# Reading a minibinder's interface with Paracoccus Hpt

The target is the Hpt protein from Paracoccus.

Target sequence: MLDWSRINELRGEVGDDEFQLILELFLDEVEGVIMRLSRRDALRLETDLHFLKGCASNLGFADFGDLCDACERKAAGGRPAEVDIESLLASYAASKRALMGRLDAALHPGRGGRRA

Starting binder: GYLTPEQIRAEMEKIAAEHGLEPSAPAYRLLNAFIRNAQRLSGEPDVPLDDAEDILRFMARLFRRRAEAQ

A model of the two together, with the target as the first chain:
């Protein structure tokens, strides 16, 4: 599901404070593209899926990235109607939840918080 | 096409200047991490143009966010 080696590599490169800002911006960007996909804008479908695949690779969202890749191939192969937008949304939400839960525990030991 | 890592860095610097900023040391390290990831996925020393454009789009949003926070 998540590639923690990649996540920790990026975090180590930029430092904890910068990583929080960068993560927020990544998620904002990804969620903006996901909102566009949920509106079924087929003109941008292939380009948006390519972008999401790149973002997933950089953030270590391994399972979401694989799904984006598969969906991109469907769109590029003339089968955009076969792209399962709901599965993309569910996979992203699961990946975000897993990342945030672990990061919150790591940054705020003893809280065990249930934030977004 | 492709862009070299040097070309991508130069474009990032141009984008930051358009927002009235100089890239920070963490911004350069982030750019290098994105470039290394793109190189790893493509297997090429230069970055495919569409991947380079995605990297630079993200960096532009980062700089816009920082400029607004000033």
């Amino acid at each position: 599901m998540l590639d923690w080696s990649r996540i920790n590599e990026l975090r180590g490169e930029v430092g904890d404070d910068e990583f929080q800002l960068i993560l927020e911006l990544f998620l904002d960007e990804v969620e903006g593209v996901i909102m566009r996909l949920s509106r079924r804008d087929a003109l941008r479908l292939e380009t948006d899926l390519h972008f999401l695949k790149g973002c997933a690779s950089n953030l270590g969202f391994a399972d979401f990235g694989d799904l984006c890749d598969a969906c991109e191939r469907k769109a590029a192969g003339g089968r955009p109607a076969e792209v399962d937008i709901e599965s993309l949304l569910a996979s992203y939400a699961a990946s975000k939840r897993a990342l945030m839960g672990r990061l919150d525990a790591a940054l705020h030991p003893g809280r065990g918080g249930r934030r977004a | 096409g492709y862009l070299t890592p040097e070309q991508i860095r130069a474009e990032m610097e141009k984008i930051a200047a358009e927002h009235g900023l100089e890239p920070s040391a963490p911004a350069y390290r982030l750019l290098n991490a994105f470039i290394r990831n793109a190189q790893r996925l493509s297997g090429e020393p230069d970055v495919p143009l569409d991947d380079a454009e995605d990297i630079l789009r993200f960096m532009a949003r980062l700089f816009r966010r920082r400029a607004e926070a000033q």

Every structure and outcome here is a computer prediction, and no binding has been measured.

## The flank near the target's His50 and Asn58

L3V+N37G: keep or toss, binding-wise?

Result: Toss; predicted binding worsens, and the starting design remains the incumbent. The binder's Asn37, in helix 2, lies against target Arg6 and hydrogen-bonds to target Ser57 and Asn58, while its Leu3 sits in a loop without steady contact. The mutant cannot be placed reliably on the target. Glycine removes those side-chain bonds and tends to loosen helices, making N37G the likelier cause, though neither change is tested alone.

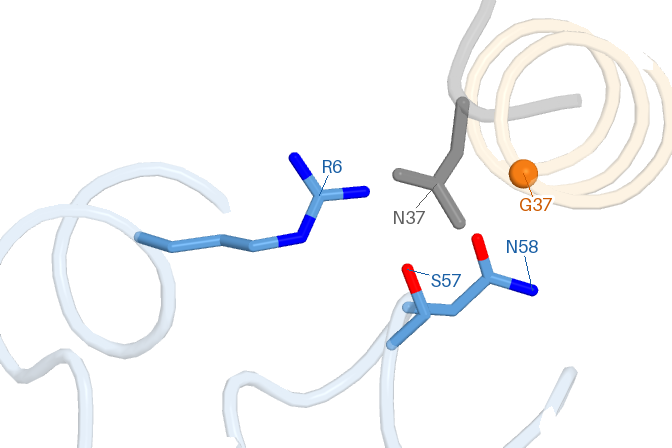
N37G beside target Arg6, Ser57 and Asn58, with the old side chain gray, the new one orange and target residues blue. These views use one predicted model apiece and draw its polar contacts as dashes; the text follows the consensus of the predictions, so the two can differ.

How is binding affected by D50R+L62Y?

Result: Positively, by prediction, and this mutant becomes the incumbent. Both changes lie in helix 3. The binder's Asp50 only rests against target His50, whereas Arg50 also hydrogen-bonds to it and forms a salt bridge with target Glu72. Tyr62 retains leucine's contacts with target Leu21 and Leu25, adds Ile22 and hydrogen-bonds to Glu18. A hydroxyl-tipped ring plausibly suits this greasy patch with its acidic rim, but either change could supply the gain.

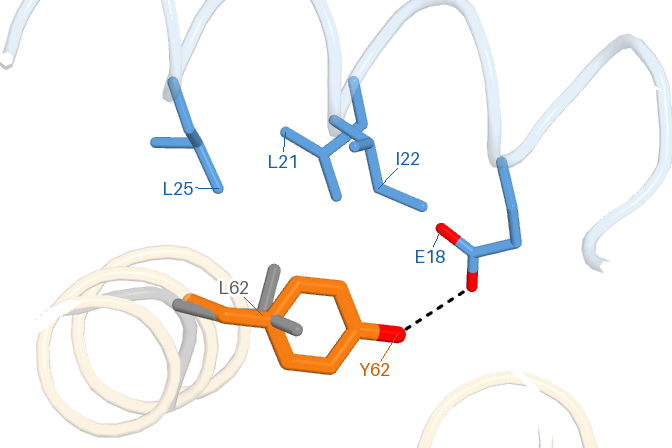
L62Y with target Glu18, Leu21, Ile22 and Leu25.

## The acidic rim at the target's Glu18 and Glu24

Suppose we are considering an order for R66V. Does it bind better or worse than the incumbent?

Result: Neither; it is predicted to be about the same, so Arg66 stays. This helix 3 arginine pairs with target Glu18 and leans on Leu21. Valine only grazes Leu21, and the binder's Asn37 loses contact with target Arg6. The salt bridge appears dispensable.

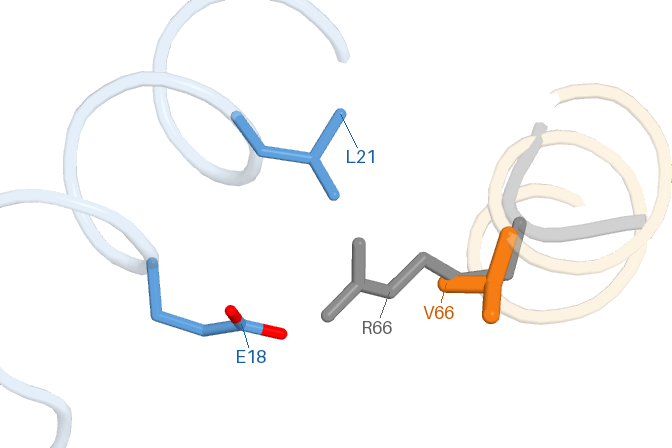
R66V with target Glu18 and Leu21.

Would you say P26I+R36I weakens or strengthens the binder's grip?

Result: It greatly weakens the predicted grip. In the incumbent's helix 2, Pro26 sits against target Glu18 and Arg36 pairs with target Glu13. The mutant has no trustworthy bound arrangement. Losing proline's compact shape or arginine's charge could each matter, and the pair cannot tell us which.

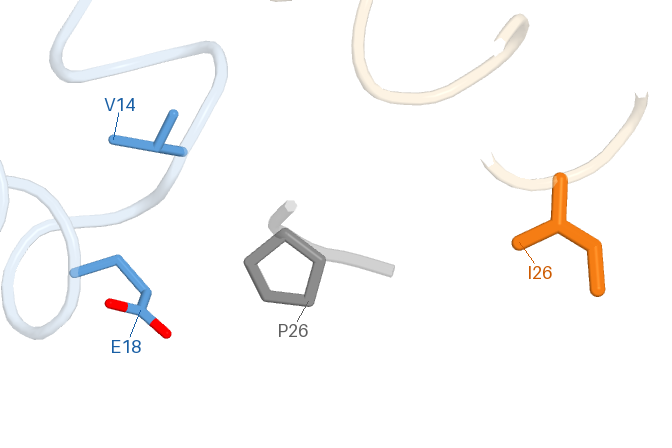
P26I laid onto the earlier design's pose, with target Val14 and Glu18.

Before L41A+R65P goes on the order sheet, does it hurt binding?

Result: Yes, modelled binding suffers. The binder's Leu41, in helix 2, merely brushes target Ser57, but its Arg65 covers target Leu21 and Leu25 and pairs with Glu24. Neither replacement holds a steady contact, and the binder's Tyr62 loses target Leu21. Proline probably disturbs the end of helix 3, although L41A may contribute.

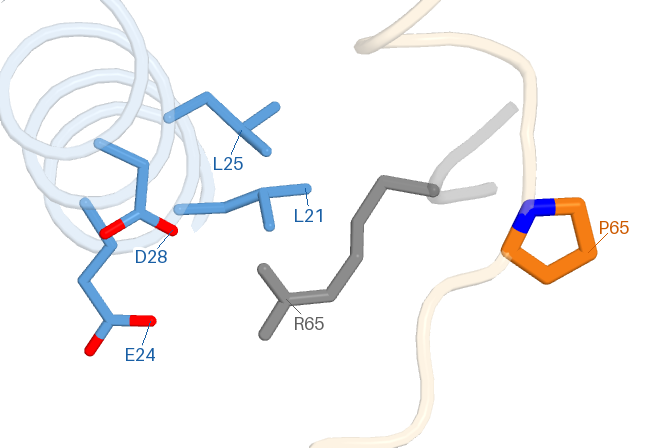
R65P with target Leu21, Glu24, Leu25 and Asp28.

R66K: keep or toss?

Result: Either. Predicted binding is essentially unaffected, and the incumbent stands. Lysine reproduces arginine's salt bridge to target Glu18 and its contact with Leu21, as one long, positive side chain often can for another.

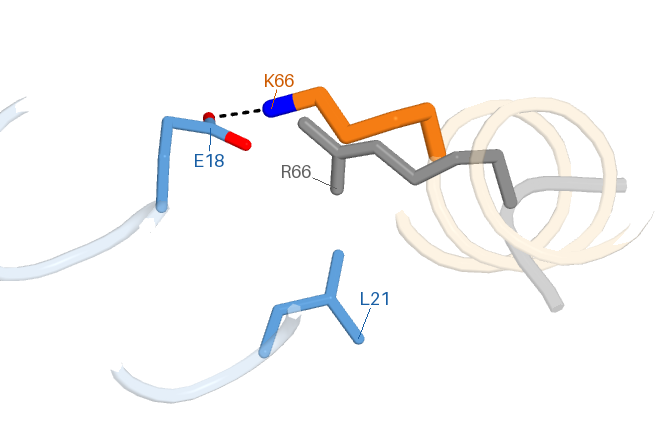
R66K with target Glu18 and Leu21.

## The edges at the target's His50 and Glu18

What does R50I do to binding?

Result: It lowers predicted binding. Isoleucine gives up arginine's hold on target His50 and Glu72 and finds no lasting partner. Elsewhere, the binder's Arg40 gains a hydrogen bond to target Ser57, while its Asn37 loses target Arg6. A branched hydrocarbon seems ill suited to this polar edge.

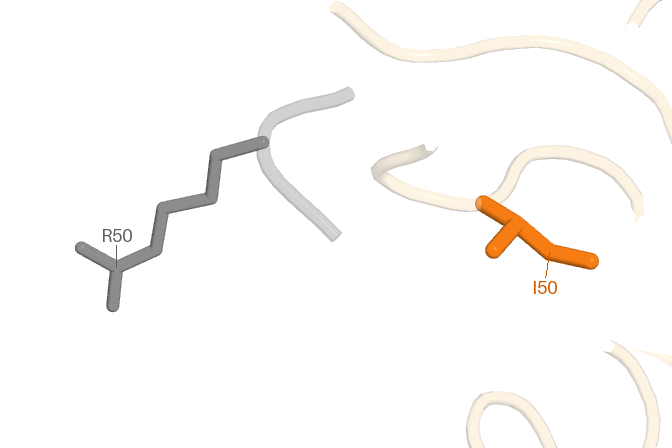
R50I, with the old binder laid onto the new pose and no target residue near enough to draw.

If we order R50E, should we expect better or worse binding than the incumbent's?

Result: Neither; the prediction is about the same, and Arg50 stays. Glutamate loses the hydrogen bond to target His50 and the bridge to Glu72, yet still lies against His50. Set beside isoleucine, this suggests that touching His50 matters more than positive charge. It also hints that Tyr62 supplies much of the earlier gain.

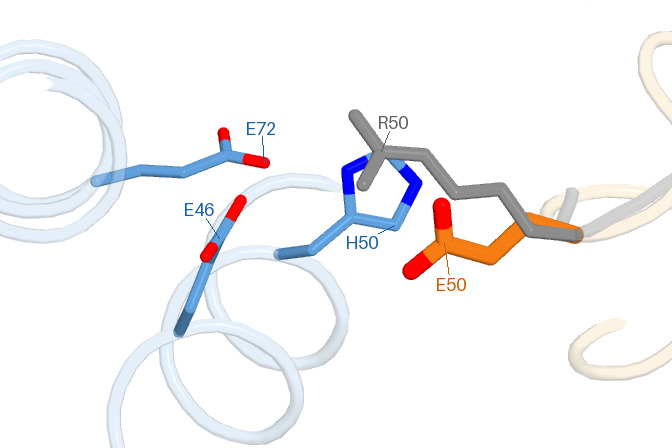
R50E with target Glu46, His50 and Glu72.

Does P26W loosen or tighten the hold on the target?

Result: It loosens the modelled hold severely. Tryptophan keeps proline's contact with target Glu18 and also touches Val14, but the binder's Arg29 loses its hydrogen bond to the backbone of target Glu13. The bulky ring may displace this end of helix 2. Both mutants that replace Pro26 fare badly, and here that change acts alone.

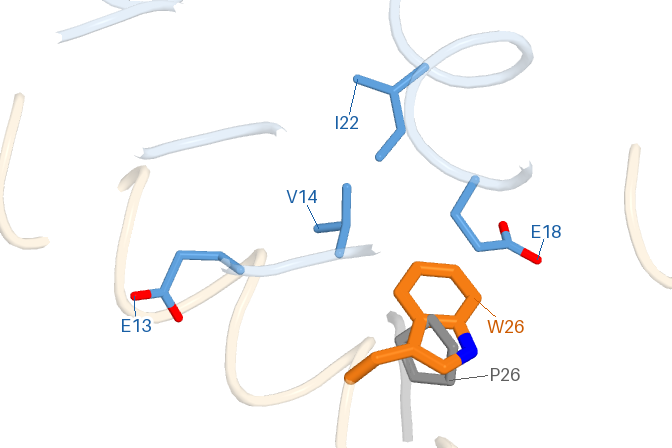
P26W with target Glu13, Val14, Glu18 and Ile22.

Before we order R65K+R66Y, is there a cost to binding?

Result: Yes, computed binding drops. The binder's Lys65 still covers target Leu21 and Leu25 but lacks the bridge to Glu24. Its Tyr66 only skims target Glu18 and Leu21, so that bridge goes too. Because valine is tolerated at 66, suspicion falls on position 65, the tyrosine's bulk, or losing both bridges together.

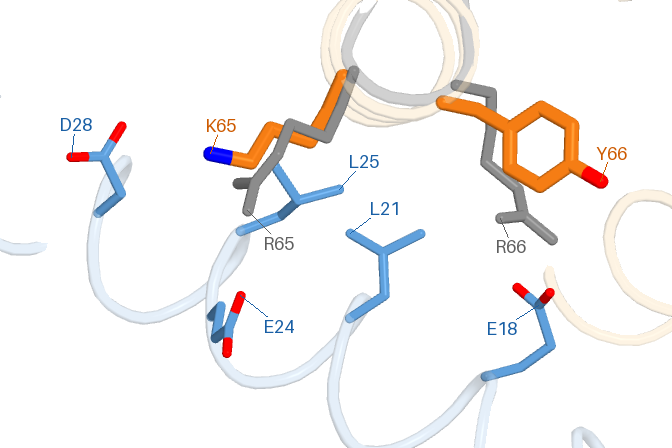
R65K+R66Y with target Glu18, Leu21, Glu24, Leu25 and Asp28.

## Around the target's Phe26 and Phe51

F58Y: for binding, is it one to keep or to toss?

Result: Toss; binding is predicted to worsen. The binder's Phe58, in helix 3, nestles among target Ile22, Leu25 and Phe26. Tyrosine retains these neighbors and adds a hydrogen bond to the Ile22 backbone, so the contacts alone do not explain the loss. Burying a hydroxyl here may cost more than that bond repays.

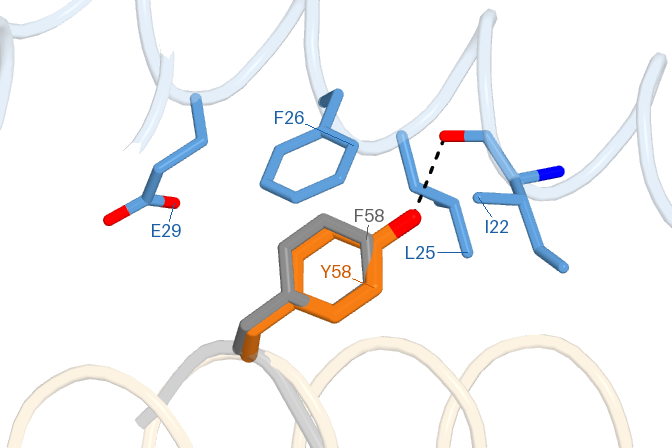
F58Y with target Ile22, Leu25, Phe26 and Glu29.

How is binding affected by R57T?

Result: It isn't, really, in the prediction, and the change is not carried forward. The incumbent's Arg57, in helix 3, makes only glancing contact with target Phe51, and threonine has no steady partner. There is apparently little to lose.

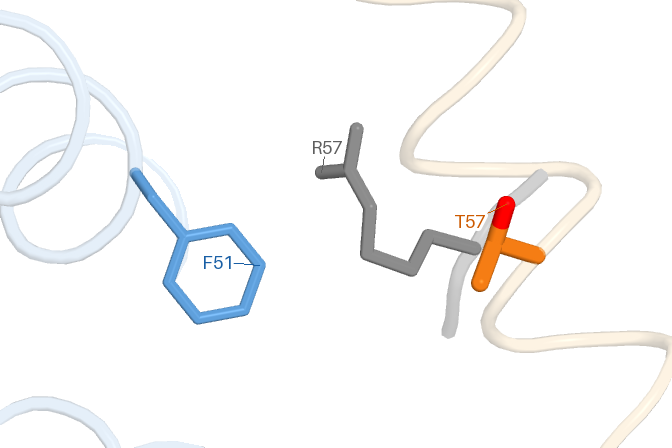
R57T with target Phe51.

Say D54F is up for ordering. Does it bind better or worse than the incumbent?

Result: Neither; computed binding is about level, so Asp54 stays. This helix 3 aspartate touches target Phe51, and phenylalanine extends the contact to target Gly54 and Cys55. The binder's Arg65 gains a bridge to target Asp28, but its Arg50 loses the hydrogen bond to target His50. These effects may cancel.

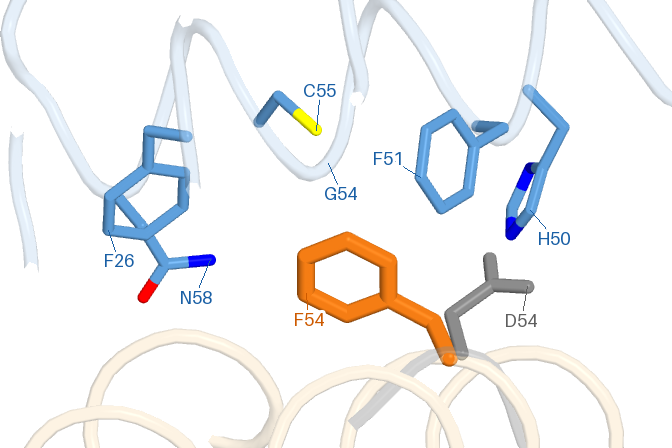
D54F with target Phe26, His50, Phe51, Gly54, Cys55 and Asn58.

Can you tell me whether F34M weakens or strengthens the grip?

Result: It strengthens the predicted grip, and Met34 joins Arg50 and Tyr62 in the incumbent. From helix 2, phenylalanine touches target Phe26 and Asn58, while methionine keeps only Phe26. The binder's Arg40 gains a hydrogen bond to target Ser57, its Phe58 reaches target Glu29, and its Leu30 leaves target Val14. A slimmer, flexible side chain may let the neighbors settle more comfortably.

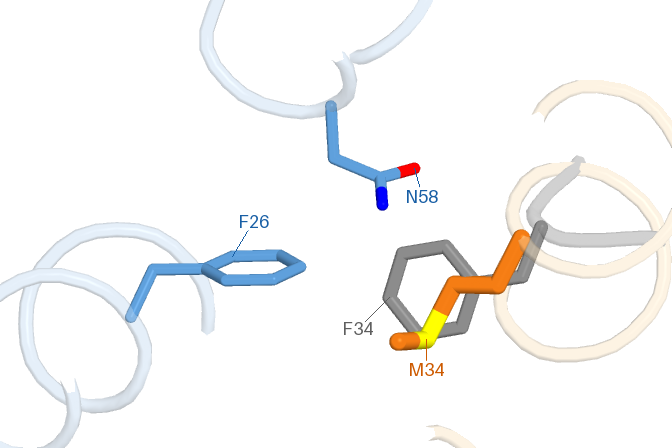
F34M with target Phe26 and Asn58.

## The periphery at the target's Glu13, Phe51 and Glu18

Before I add A33I to the order, does it harm binding?

Result: No, it is predicted to help, and the incumbent takes on Ile33. Alanine, in helix 2, scarcely reaches target Arg6, Leu10, Glu13 and Asn58. Isoleucine presses against Leu10 and Glu13, probably filling spare room. The binder's Arg29 gains a salt bridge to target Glu13, its Asn37 trades a hydrogen bond with target Ser57 for one with Asn58, and its Arg57 loses a bridge to target Glu29.

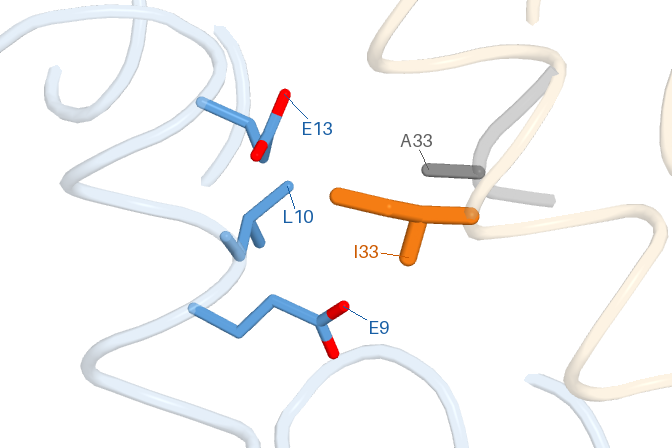
A33I with target Glu9, Leu10 and Glu13.

D54S: keep or toss, as far as binding goes?

Result: Either; modelled binding hardly moves, and the incumbent stays. Serine touches target Phe51 just as aspartate does, suggesting that this contact needs no negative charge.

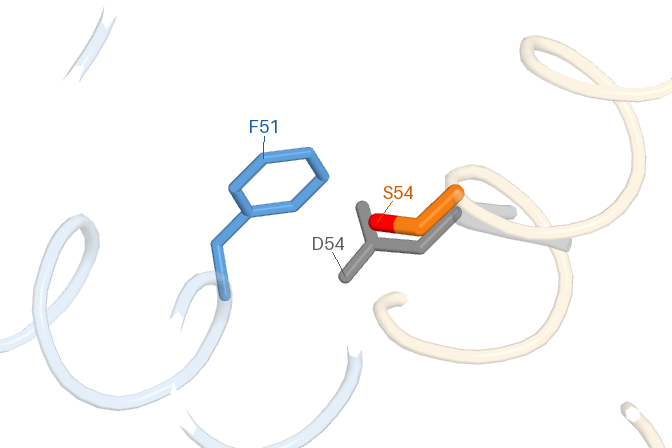
D54S with target Phe51.

How does binding respond to D54N?

Result: Hardly at all, by prediction, so Asp54 is retained. Asparagine is neutral, similar in size, and also rests on target Phe51. Every side chain tried here keeps that contact, which may explain the tolerance.

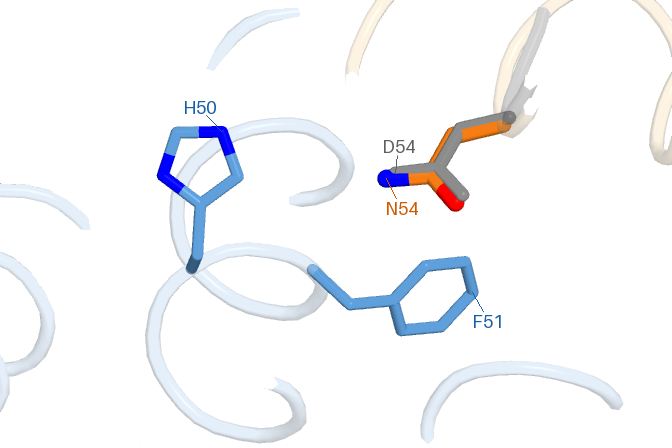
D54N with target His50 and Phe51.

I am weighing an order for R66E. Does it bind better or worse than the incumbent?

Result: Far worse; predicted binding falls sharply. Glutamate sets a negative charge beside target Glu18, where arginine forms a bridge, and drops the contact with Leu21. Despite some gains elsewhere, the binder's Pro26 loses target Val14, its Arg29 loses the bridge to target Glu13, and its Leu41 loses target Ser57. Since valine and lysine are tolerated, repulsion is a likelier cause than the missing bridge to Glu18.

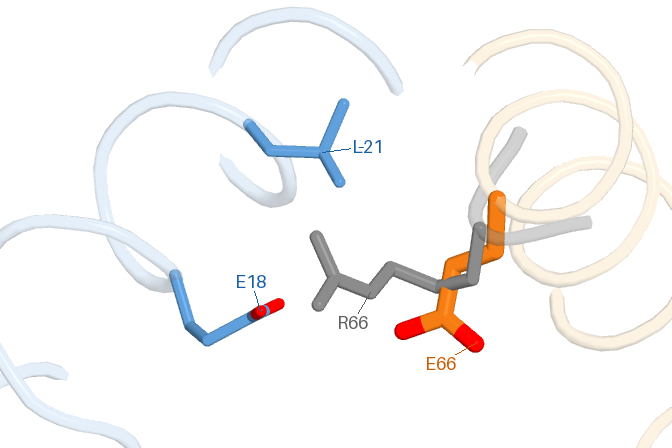
R66E with target Glu18 and Leu21.

## The whole interface

The best design carries A33I+F34M+D50R+L62Y and is predicted to bind far better than the start, in a confidently modelled complex.

Final binder: GYLTPEQIRAEMEKIAAEHGLEPSAPAYRLLNIMIRNAQRLSGEPDVPLRDAEDILRFMARYFRRRAEAQ

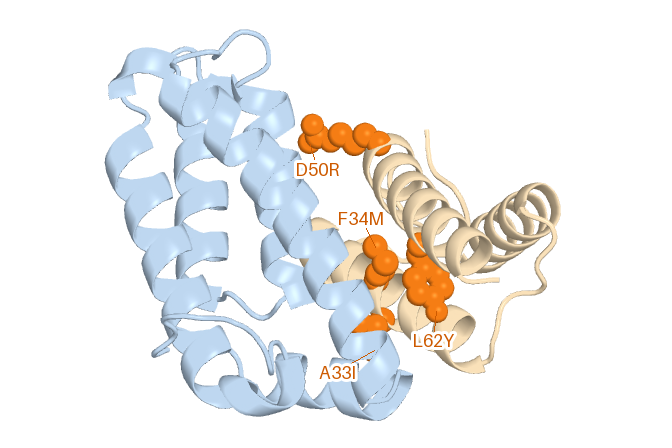
The final complex, with the target pale blue, the binder pale orange and side chains that differ from the start as orange spheres.

What does this target want from a binder? The predictions favor a well-fitted hydrophobic center. Helix 2 supplies Ile33 against target Leu10 and flexible Met34 against target Phe26. Helix 3 supplies Phe58, better without a hydroxyl, against target Ile22, Leu25 and Phe26. The binder's Tyr62 appears to suit the boundary with target Glu18, though it is never tested alone.

Around that center, they favor compact proline at binder position 26 and a long polar side chain at 50 that reaches target His50. The binder's Arg36, Asn37 and Arg65 are worth retaining, on the weaker evidence of paired changes. Binder positions 54 and 57 tolerate the replacements tried, and 66 accepts arginine, lysine or valine.

The predictions disfavor bulk at 26, isoleucine at 50 and negative charge at 66, beside the target's acidic rim. Glycine at 37 and proline at 65, both within contacting helices, are probably best avoided too.